The target is L-malyl-CoA/beta-methylmalyl-CoA lyase (citE1) from Haloarcula marismortui.

Target sequence: MTRLCRTFQTAPAAIPNDNSAKFLVSGLTSKGFQAPDWLVPDIEDGTAPSMKDEAVDNIIEHIPDHADDFAGDILPRVEWAYDDANARERGIEQVTRLAEAVGEELDGFVFPKVGRLDDVRDAAGVIADAERDAGLPEGTLEMAIILETAPGRSDLREICQYATDSRLSGLVFGPVDYTAELGGRTLDGERPRWDGLLEALSNETSAADIVAIGGPFDQLFHERAGVTYYNAEGYADQVAYEATIGIDGSWSLHPKQTEQANRIHMPTVEEMERDLHKIESFNEAKREGTGAVVVDGQMVDEATYKNFANTVKTVRAIDETHPAQTEAYYDDDLLARARDVELIFG

Starting nanobody sequence, numbered sequentially along the chain: QVQLVESGGGMVQPGGSLRLSCAASGFTFSSYYMSWVRRAPGKGPEWVSYISESGGSTSYADSVKGRFTISRDNAKNTLYLQMNSLKPEDTALYYCARGFTVYYRGTYRYGMDVWGQGTQVTVSS

In silico complex, binder last:
Amino acid sequence: MTRLCRTFQTAPAAIPNDNSAKFLVSGLTSKGFQAPDWLVPDIEDGTAPSMKDEAVDNIIEHIPDHADDFAGDILPRVEWAYDDANARERGIEQVTRLAEAVGEELDGFVFPKVGRLDDVRDAAGVIADAERDAGLPEGTLEMAIILETAPGRSDLREICQYATDSRLSGLVFGPVDYTAELGGRTLDGERPRWDGLLEALSNETSAADIVAIGGPFDQLFHERAGVTYYNAEGYADQVAYEATIGIDGSWSLHPKQTEQANRIHMPTVEEMERDLHKIESFNEAKREGTGAVVVDGQMVDEATYKNFANTVKTVRAIDETHPAQTEAYYDDDLLARARDVELIFG
Amino acid sequence: QVQLVESGGGMVQPGGSLRLSCAASGFTFSSYYMSWVRRAPGKGPEWVSYISESGGSTSYADSVKGRFTISRDNAKNTLYLQMNSLKPEDTALYYCARGFTVYYRGTYRYGMDVWGQGTQVTVSS
């Protein structure tokens, strides 16, 4: 399944401001390349403890006003923790209230700080109970989890295997809580890379045909003499690395980061032209009775064709959700070829 | 596409006044915090003043407080800096800057992502 998730944008559902829903509404109304594929109204770490009820109220109030015009998916992050019964109780209440009030407008929920597989099953059960109580069809609401605990990491493979027949559709890396649980340290201006974990995440989610999403990049600004500058290059470097190792999407803290991540996760014009040419040449050879052909010094056969088909499938998924983005990014001829080409193997 | 164009700089004697303007285009001006930043010759940038989206909240560097006034006209997409009681140490290239805010882990963070070309202010006898 080609699940579109170039961007996972958390937006605090309540902030200490006269307009406490400011960032939630900004996320719901962002346009062009600032529109995320997944918007995550954040009740959990994005919202102060004293404002959790207001965060839920803001989601209930604002989602119906904007959901029909929002092209991506909406998955609130609720409270949860494998080792904290009070957080789990608050999370259950939040899922229940949101499913009842706006469950038809939501696409699912994000659960932080999950433990082993049994804890993931418990979280899925909370969603199932909320669907039933709200009168929603079974499976209406999907689940994503944040992999940020030692027990969760230990069960990574089992959790991904569980996803093949469940509502679990994505795993997201949470480096701050993961580092803290392992007893690691994040020094000012320095953060662990966790490359081995990200590679394992990419591998196990790919084996289960679900999405992997990288962790947040919180070195948002350079600071000098009281002046702060957006750290565009730092974020771009992290997103590019995630893309090169097969992570499907990137965590964004603001529409500015969303725009960068959306663009970097686009197949480039060069990649599109290259892969379309190889697909088109193979399709021509197939019609003439030839099973393989050499294109630009490379044999194109069924096994290699599927690699080129993935580029087209990615563009089609983006195009289906955000045609304005693909129409702005690719010229008309190239986009028409991507839309029209027959994918014989796929 | 996003563009900030400063004007109103010039040469003035100590004690004088100038009013800087910044014309904004290519974005929804009223949705962004705006700032003035200055760069004296051979020095790094120095923040001068900030104004919220609505104009309801302002802040100033200690070195200019009481002498400079930041304002904005959202209907005209224009940011202003009224500079009074100018001193030789105010001599700098003054930039208009667009910023944005992130609320993360219990705090507001903000920073600037777009600058204009700047307008020169020279205070000398």
């Amino acid at each position: 399944m080609t699940r579109l998730c170039r961007t996972f944008q958390t937006a605090p559902a309540a902030i200490p401001n006269d307009n406490s829903a400011k960032f939630l509404v900004s996320g719901l109304t962002s346009k062009g390349f600032q529109a995320p594929d997944w918007l995550v109204p954040d009740i959990e770490d994005g919202t102060a403890p004293s404002m959790k009820d207001e965060a839920v109220d803001n989601i209930i109030e604002h989602i119906p006003d904007h959901a029909d015009d929002f092209a991506g998916d909406i998955l609130p992050r609720v409270e949860w923790a494998y080792d904290d019964a009070n957080a789990r109780e608050r999370g259950i209440e939040q899922v229940t209230r949101l499913a009842e009030a706006v469950g038809e407008e939501l696409d699912g929920f994000v659960f932080p700080k999950v433990g082993r597989l049994d804890d993931v099953r418990d979280a899925a059960g909370v969603i199932a109970d909320a669907e039933r109580d709200a009168g929603l069809p079974e499976g209406t609401l999907e689940m994503a989890i944040i992999l940020e605990t030692a027990p969760g990491r230990s069960d990574l493979r089992e959790i991904c295997q569980y996803a093949t027949d469940s509502r679990l559709s994505g795993l997201v890396f949470g480096p701050v809580d993961y580092t803290a649980e392992l007893g690691g340290r994040t020094l000012d201006g320095e953060r662990p890379r966790w490359d081995g974990l990200l590679e394992a995440l990419s591998n196990e989610t790919s084996a289960a045909d679900i999405v992997a999403i990288g962790g947040p990049f919180d070195q948002l600004f350079h600071e000098r003499a009281g002046v702060t500058y957006y750290n565009a290059e730092g974020y771009a470097d992290q997103v590019a690395y995630e893309a090169t190792i097969g992570i499907d999407g990137s965590w964004s803290l603001h529409p500015k980061q969303t725009e960068q991540a959306n663009r970097i996760h686009m197949p480039t014009v060069e990649e599109m032209e290259r892969d379309l040419h190889k697909i088109e040449s193979f399709n021509e050879a197939k019609r003439e009775g030839t099973g393989a052909v050499v294109v630009d010094g490379q044999m194109v056969d069924e096994a290699t064709y599927k690699n080129f088909a993935n580029t087209v499938k990615t563009v089609r998924a983006i195009d289906e959700t955000h045609p304005a983005q693909t129409e702005a990014y690719y010229d008309d001829d190239l986009l028409a070829r991507a839309r029209d080409v027959e994918l014989i193997f796929g | 596409q996003v563009q900030l164009v400063e004007s109103g700089g010039g040469m003035v004697q100590p004690g004088g006044s100038l009013r800087l303007s910044c014309a904004a285009s290519g974005f929804t001006f009223s949705s962004y915090y705006m700032s003035w930043v200055r760069r004296a010759p051979g020095k790094g940038p120095e923040w001068v003043s900030y104004i919220s989206e609505s104009g309801g909240s302002t802040s100033y560097a200690d070195s200019v407080k009481g002498r400079f006034t930041i304002s904005r006209d959202n209907a005209k997409n224009t940011l202003y800096l009224q500079m009074n009681s100018l001193k030789p140490e105010d001599t700098a290239l003054y930039y208009c800057a667009r910023g944005f805010t992130v609320y993360y882990r219990g705090t507001y963070r903000y920073g600037m992502d777009v600058w204009g070309q700047g307008t020169q202010v020279t205070v000398s006898s």

All structures and binding effects described here are computed, and none has been measured.

Should Tyr33→Glu/Thr101→Tyr be adopted in the binder, the target is predicted to be held more weakly. Glu33 in CDR1 forms a salt bridge with target Lys22, where tyrosine had no lasting contact, while position 101 in CDR3 only grazes target Phe23 and His254 with either side chain. These contacts do not explain the loss. The starting sequence remains the working design.

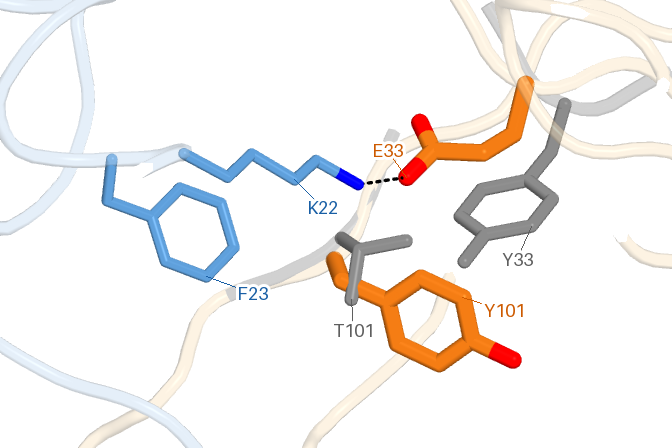
Thr101→Tyr and Tyr33→Glu near target Lys22 and Phe23, with old side chains in gray, new ones in orange and target residues in blue. Only one of the repeated predictions is pictured each time, with dashes for its possible hydrogen bonds; the text goes by what most predictions agree on, which may be fewer bonds.

Following Ser31→Gln/Tyr33→Glu/Gly99→Ala, predicted affinity stays about level with the working design. Binder positions 31 and 99 make no persistent contact before or after, and Glu33 merely brushes target Lys22. The variant is set aside.

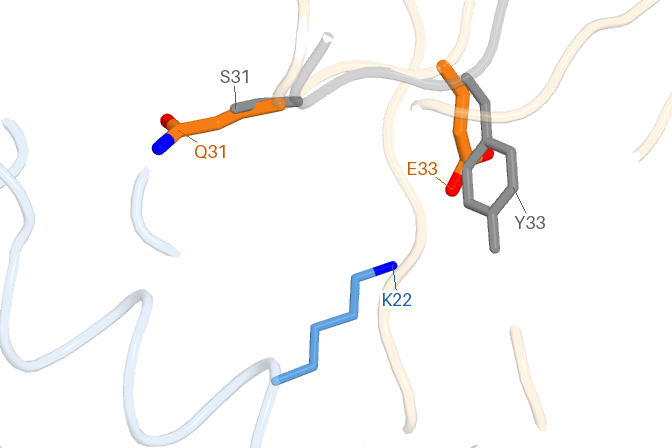
Tyr33→Glu and Ser31→Gln, shown with target Lys22.

Relative to the working design, Ser31→Gln/Tyr33→Glu/Met112→Leu seems to favor complex formation in the model. Neither CDR1 position engages the target. In CDR3, Leu112 gives up methionine's contact with target Val227 but keeps the backbone hydrogen bonds to target Thr228 and Tyr230, which need no particular side chain. The contacts offer no clear cause for the gain, and all three substitutions enter the working design.

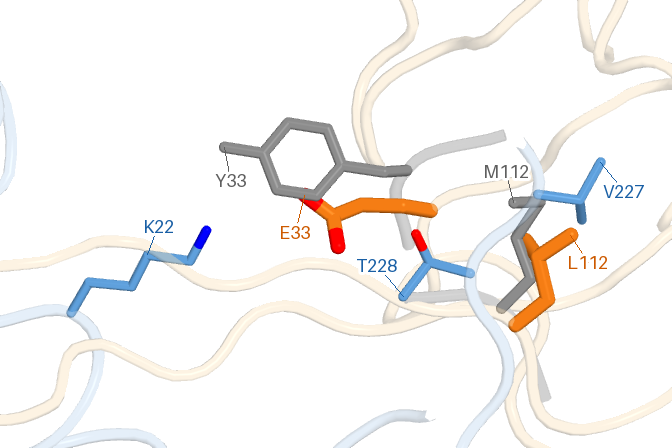
Met112→Leu and Tyr33→Glu, shown with target Lys22, Val227 and Thr228.

The Glu89→Asp/Phe100→Trp/Arg109→Lys variant has been compared with the working design, and its predicted binding is worse. Framework position 89 makes no contact. In CDR3, Lys109 rests against target Phe221 as arginine did, and Trp100 meets the same target residues as phenylalanine: Phe221, Tyr230, His254 and Lys256. Some contacts appear elsewhere, but binder Asp113 and Trp115 lose their packing against target Lys256 and Tyr229, respectively. The larger ring may unsettle its surroundings, although it is not tested alone. The variant is dropped.

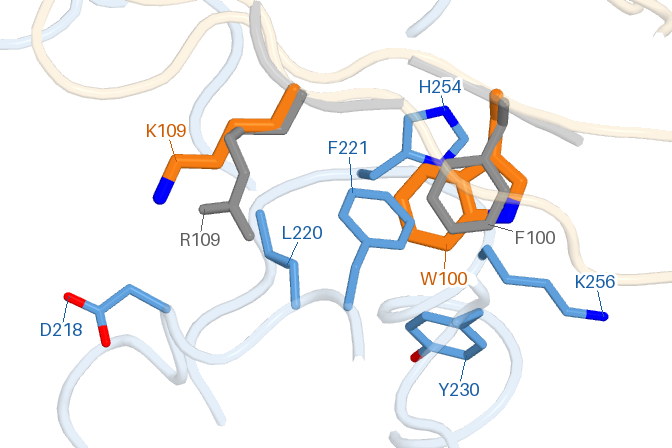
Phe100→Trp and Arg109→Lys among target residues including Phe221, Tyr230, His254 and Lys256.

After Met11→Leu/Ser71→Ala, the binder is expected to show roughly the affinity of the working design. Both are framework positions with no sustained target contact in either form, and neither substitution is retained.

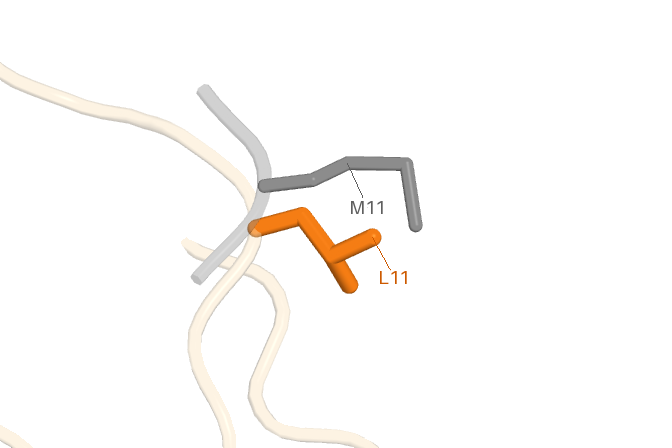
Met11→Leu, with no target residue near enough to draw.

Should Tyr104→Arg/Tyr110→Phe be adopted, the target is expected to be held about as tightly as before. Tyr104 in CDR3 lies against target Asp218 and Leu253; arginine keeps the leucine contact and forms a salt bridge with the aspartate. Either ring at binder position 110 only skims target Phe221 and Thr228. Elsewhere, the bridge from binder Asp113 to target Lys256 disappears, which may offset the new ion pair. The working design is unchanged.

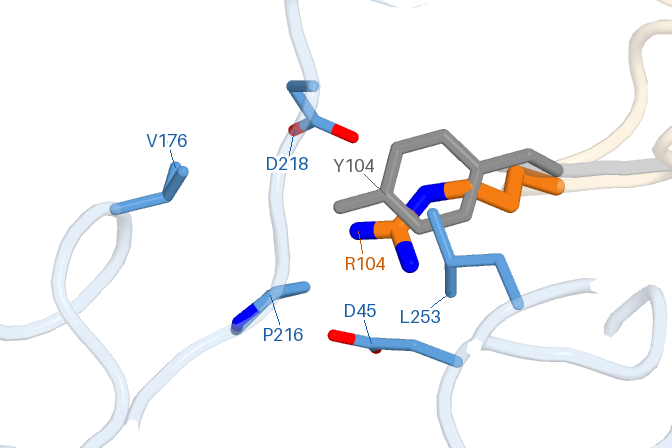
Tyr104→Arg among target residues including Asp218 and Leu253.

Following Gln31→Arg/Tyr32→Trp/Ser71→Ala/Phe100→Trp, computed affinity decreases relative to the working design. Arg31 gains hydrogen bonds to target Ser26, Thr29 and Ser30, Trp32 trades a hydrogen bond to target Gln34 for packing against target His254, and Ala71 makes no contact. Trp100 keeps phenylalanine's partners, but binder Asp113 and Trp115 again lose packing. That recurrence casts suspicion on the bulk of Trp100, and the variant is not kept.

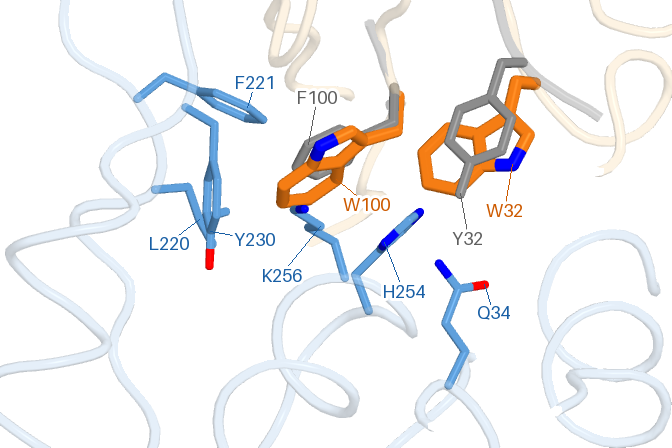
Phe100→Trp and Tyr32→Trp among target residues including Gln34, Phe221, Tyr230 and His254.

Relative to the working design, Pro45→Arg/Arg105→Lys/Leu112→Met seems to favor modelled complex formation slightly. Framework Pro45 rested on target Val227, whereas arginine lies loosely beside target Ala225, Val227 and Tyr229. In CDR3, Lys105 loses arginine's salt bridge to target Asp45 and just reaches target Val176, while Met112 preserves the backbone pairing. Binder Arg109 gains a hydrogen bond to the backbone of target Asp218, which may help, but the substituted residues' own contacts do not explain the gain. All three substitutions are carried forward.

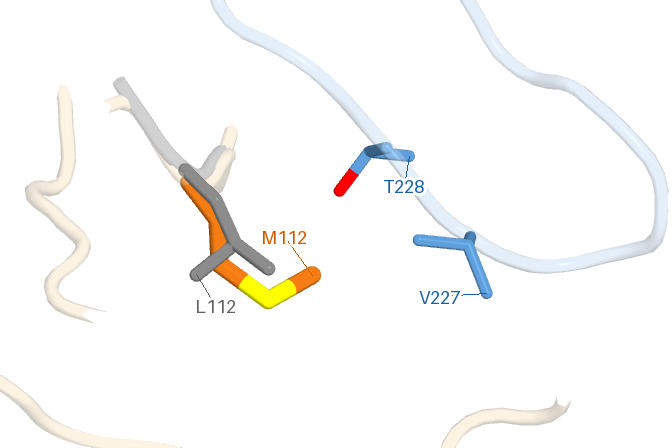
Leu112→Met beside target Val227 and Thr228.

The Gln31→Arg/Gln82→Leu/Thr101→Val variant, set against the working design, is predicted to bind worse. Arg31 adds hydrogen bonds to target Ser26 and Ser30, framework position 82 stays out of contact, and Val101 grazes target Phe23 and His254 as threonine did. Although binder Arg45 settles closer to the target, CDR3 loosens: Val102, Tyr108 and Arg109 lose interactions with target Leu220, Pro16 and Asp218, respectively. The threonine hydroxyl may help shape the loop, though no variant isolates it. The working design stands.

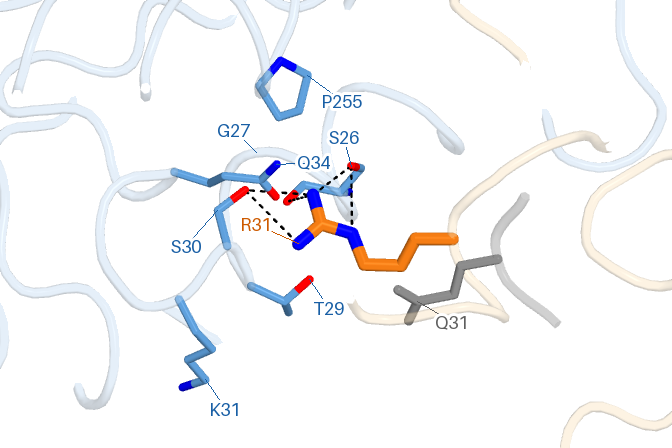
Gln31→Arg among target residues including Ser26, Thr29 and Ser30.

After Arg45→Pro/Lys105→Arg/Tyr110→Thr, the binder is predicted to show a large loss in affinity relative to the working design. Pro45 sits against target Ala225 and Val227, and Arg105 recovers its bridge to target Asp45. Thr110, however, lacks the backbone hydrogen bond that Tyr110 made to target Thr228. Binder Asp113 also loses its bridge to target Lys256, and binder Trp115 leaves target Tyr229. A small, branched residue at position 110 may support this end of CDR3 less well than an aromatic one. The variant is discarded.

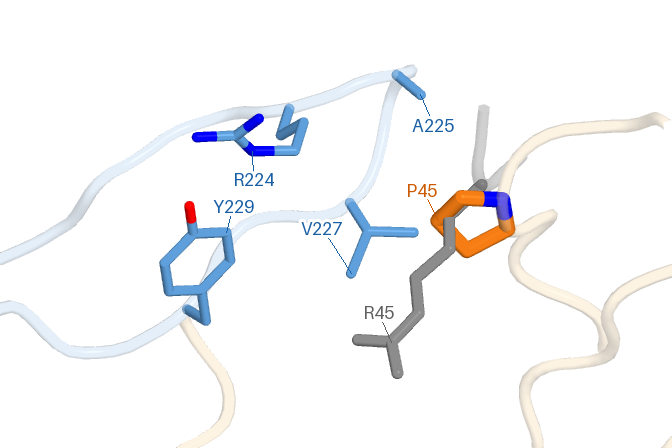
Arg45→Pro beside target Arg224, Ala225, Val227 and Tyr229.

Should Arg45→Pro/Lys105→Arg/Val114→Tyr be adopted, the target is predicted to be held more weakly. Pro45 regains close contact with target Val227, Arg105 bridges to target Asp45 and Asp177, and binder position 114 has no stable contact either way. The added contacts leave the loss unexplained, and the variant is not kept. The previous variant shares both reversions and fares far worse than the working design, which suggests that Thr110 carries a cost of its own.

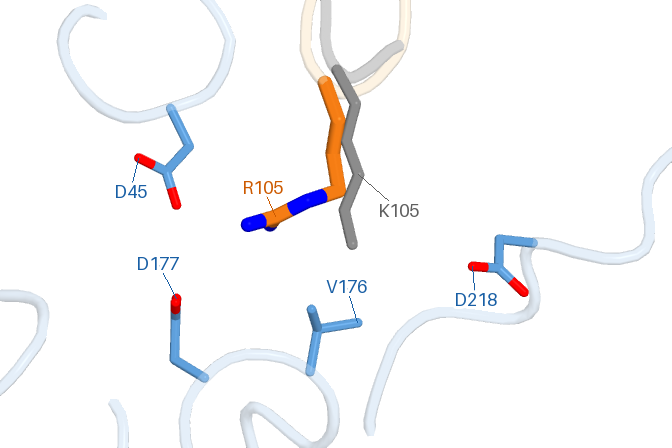
Lys105→Arg beside target Asp45, Val176, Asp177 and Asp218.

Following Gln31→Arg alone, predicted affinity is approximately maintained. Where glutamine had no lasting partner, the longer arginine hydrogen bonds to target Ser26, including its backbone, and to target Thr29 and Ser30. A guanidinium group suits these oxygen acceptors, but exposed hydrogen bonds compete with water and may yield little net benefit. Elsewhere, binder Lys105 gains a bridge to target Asp45 and binder Arg109 loses its bond to target Asp218. The working design keeps glutamine.

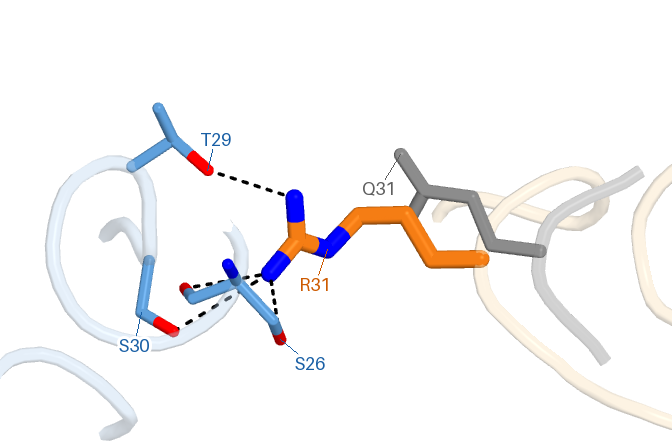
Gln31→Arg beside target Ser26, Thr29 and Ser30.

Relative to the working design, Tyr32→Trp/Ser71→Ala seems to favor complex formation slightly in the prediction. Tyr32 in CDR1 only brushed target Gln34, whereas the broader indole lies against target His254, a residue also contacted by binder Phe100 and Val102. Position 71 remains out of contact, so the new packing is a plausible cause, though it is not isolated. Both substitutions join the working design.

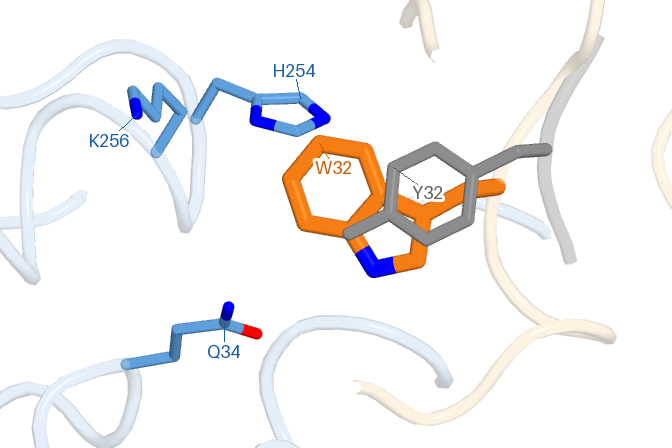
Tyr32→Trp beside target Gln34, His254 and Lys256.

The Asp113→Gln variant has been compared with the working design, and its computed binding is far worse. Asp113 in CDR3 lies against target Tyr230 and Lys256 and forms a salt bridge with the lysine; neutral glutamine keeps only the tyrosine contact. Binder Trp32 and Glu53 also lose their interactions with target His254 and Lys22, and new hydrogen bonds from binder Gln31 and Thr101 do not compensate. This single substitution shows that the aspartate matters in the model, probably because its charge pairs with target Lys256. Asp113 is retained.

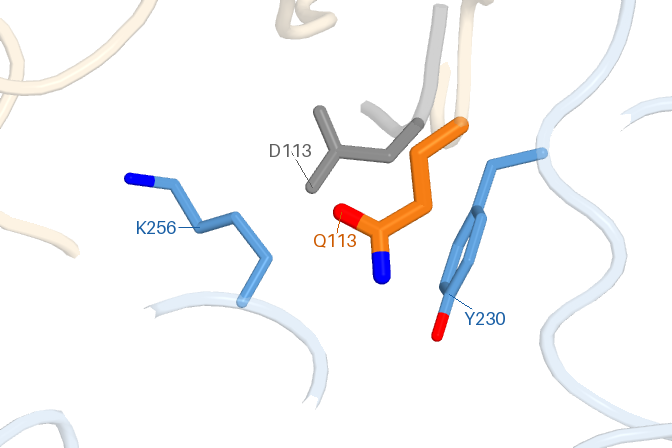
Asp113→Gln beside target Tyr230 and Lys256.

After Val5→Gln/Pro88→Ser, the binder is expected to show near parity in affinity with the working design. Neither framework position engages the target before or after, and the substitutions are left out.

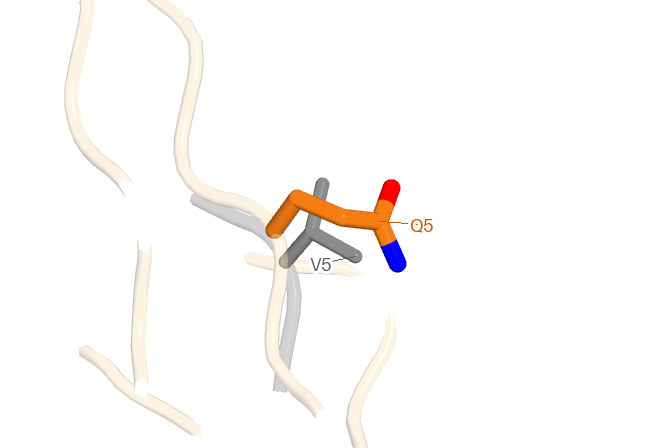
Val5→Gln, with no target residue near enough to draw.

Should Asn84→Asp be adopted, the target is predicted to be held about equally tightly. The new charge sits in the framework without a target partner. Binder Tyr104 gains a hydrogen bond to target Asp218 and binder Lys105 slips from target Val176, with no evident net effect. The working design is unchanged.

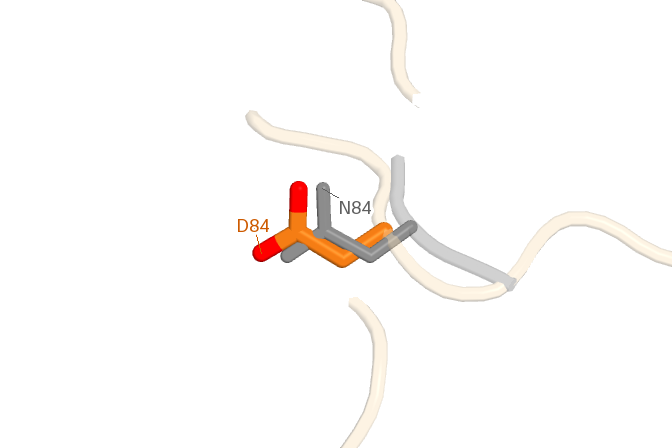
Asn84→Asp, with no target residue close enough to appear.

Following Gln31→Arg, now in a working design carrying Trp32 and Ala71, predicted affinity increases slightly. Glutamine only grazed target Thr29, while arginine again hydrogen bonds to target Ser26, Thr29 and Ser30. The same bonds accompanied a neutral result earlier, so their benefit appears marginal and may depend on the surrounding residues. The substitution is carried forward.

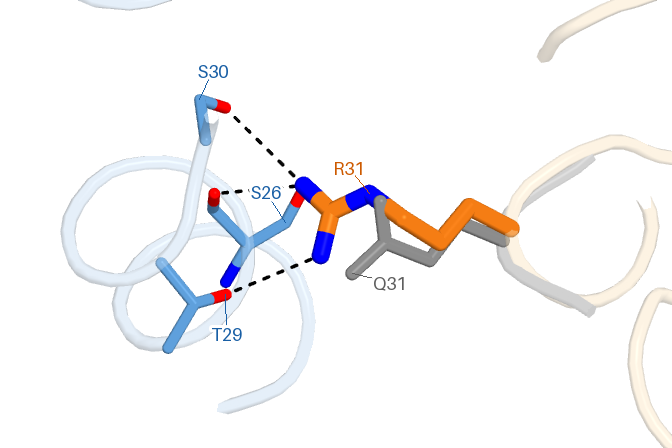
Gln31→Arg, shown with target Ser26, Thr29 and Ser30.

Relative to the working design, Phe100→Thr/Tyr103→Phe/Gly111→Met seems to disfavor modelled complex formation strongly. Before these CDR3 substitutions, Phe100 nestles among target Phe221, Tyr230, His254 and Lys256, Tyr103 covers target Pro12, Ile15, Pro16 and Phe23, and Gly111 skims target Phe221 and Thr228. The variant cannot be placed reliably on the target, so its contacts are unknown. Losing the ring at position 100, losing the hydroxyl at 103 or crowding at 111 could each contribute. It is discarded.

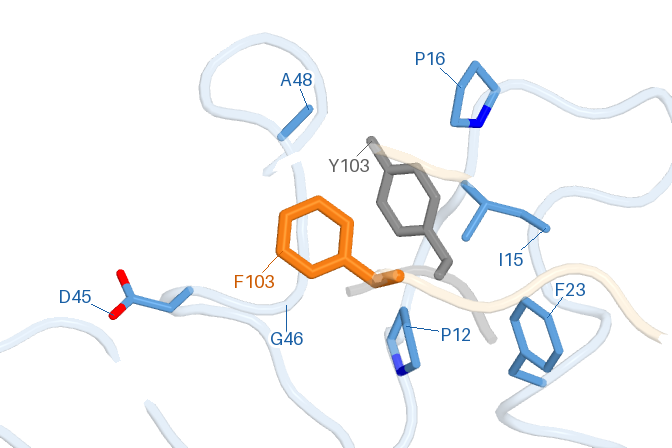
Tyr103→Phe among target residues including Pro12, Ile15, Pro16 and Phe23.

The best design overall is therefore the working design that differs from the start by Ser31→Arg/Tyr32→Trp/Tyr33→Glu/Pro45→Arg/Ser71→Ala/Arg105→Lys. It is predicted to bind far better than the starting nanobody, and its interface is modelled with confidence.

Final sequence: QVQLVESGGGMVQPGGSLRLSCAASGFTFSRWEMSWVRRAPGKGREWVSYISESGGSTSYADSVKGRFTIARDNAKNTLYLQMNSLKPEDTALYYCARGFTVYYKGTYRYGMDVWGQGTQVTVSS

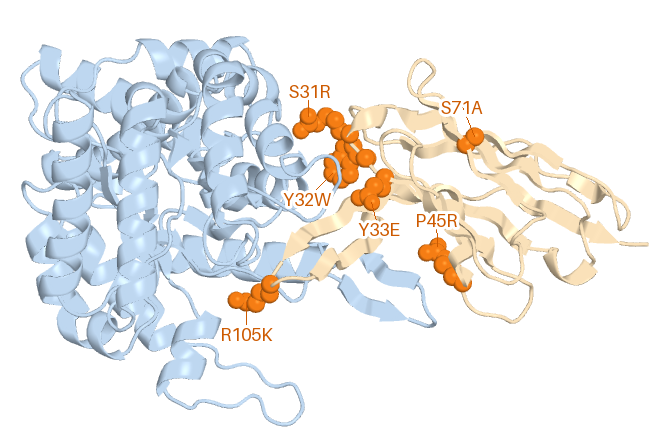
The whole final complex, with the target in pale blue, the binder in pale orange and side chains that differ from the start as orange spheres.

Against this target, the predictions favor an interface carried mainly by CDR3. The clearest preference is for a negative charge at binder position 113, where aspartate faces target Lys256. Phenylalanine is favored at position 100, among target Phe221, Tyr230 and His254: every variant with tryptophan or threonine there fares worse, although each includes other substitutions. Binder Val102, Tyr103 and Tyr108 supply nonpolar surface, the tyrosines covering the patch around target Ile15 and Pro16, and binder Glu53 pairs with target Lys22; these roles rest on modelled contacts rather than individual tests. Binder position 112 pairs through its backbone with target Thr228 and Tyr230 and accepts methionine or leucine, while position 110 appears to prefer an aromatic ring.

In CDR1, the predictions modestly favor tryptophan at position 32 against target His254, together with arginine at 31 facing target Ser26, Thr29 and Ser30. They also lean toward binder Arg45 and Lys105 as a pair. They argue against neutralizing binder Asp113 or resizing Phe100 and, more tentatively, against shrinking Tyr110 or replacing Thr101. Variants confined to framework positions outside the interface bring no predicted gain, and an added salt bridge or hydrogen bond is no assurance of one, especially when established CDR3 contacts are lost.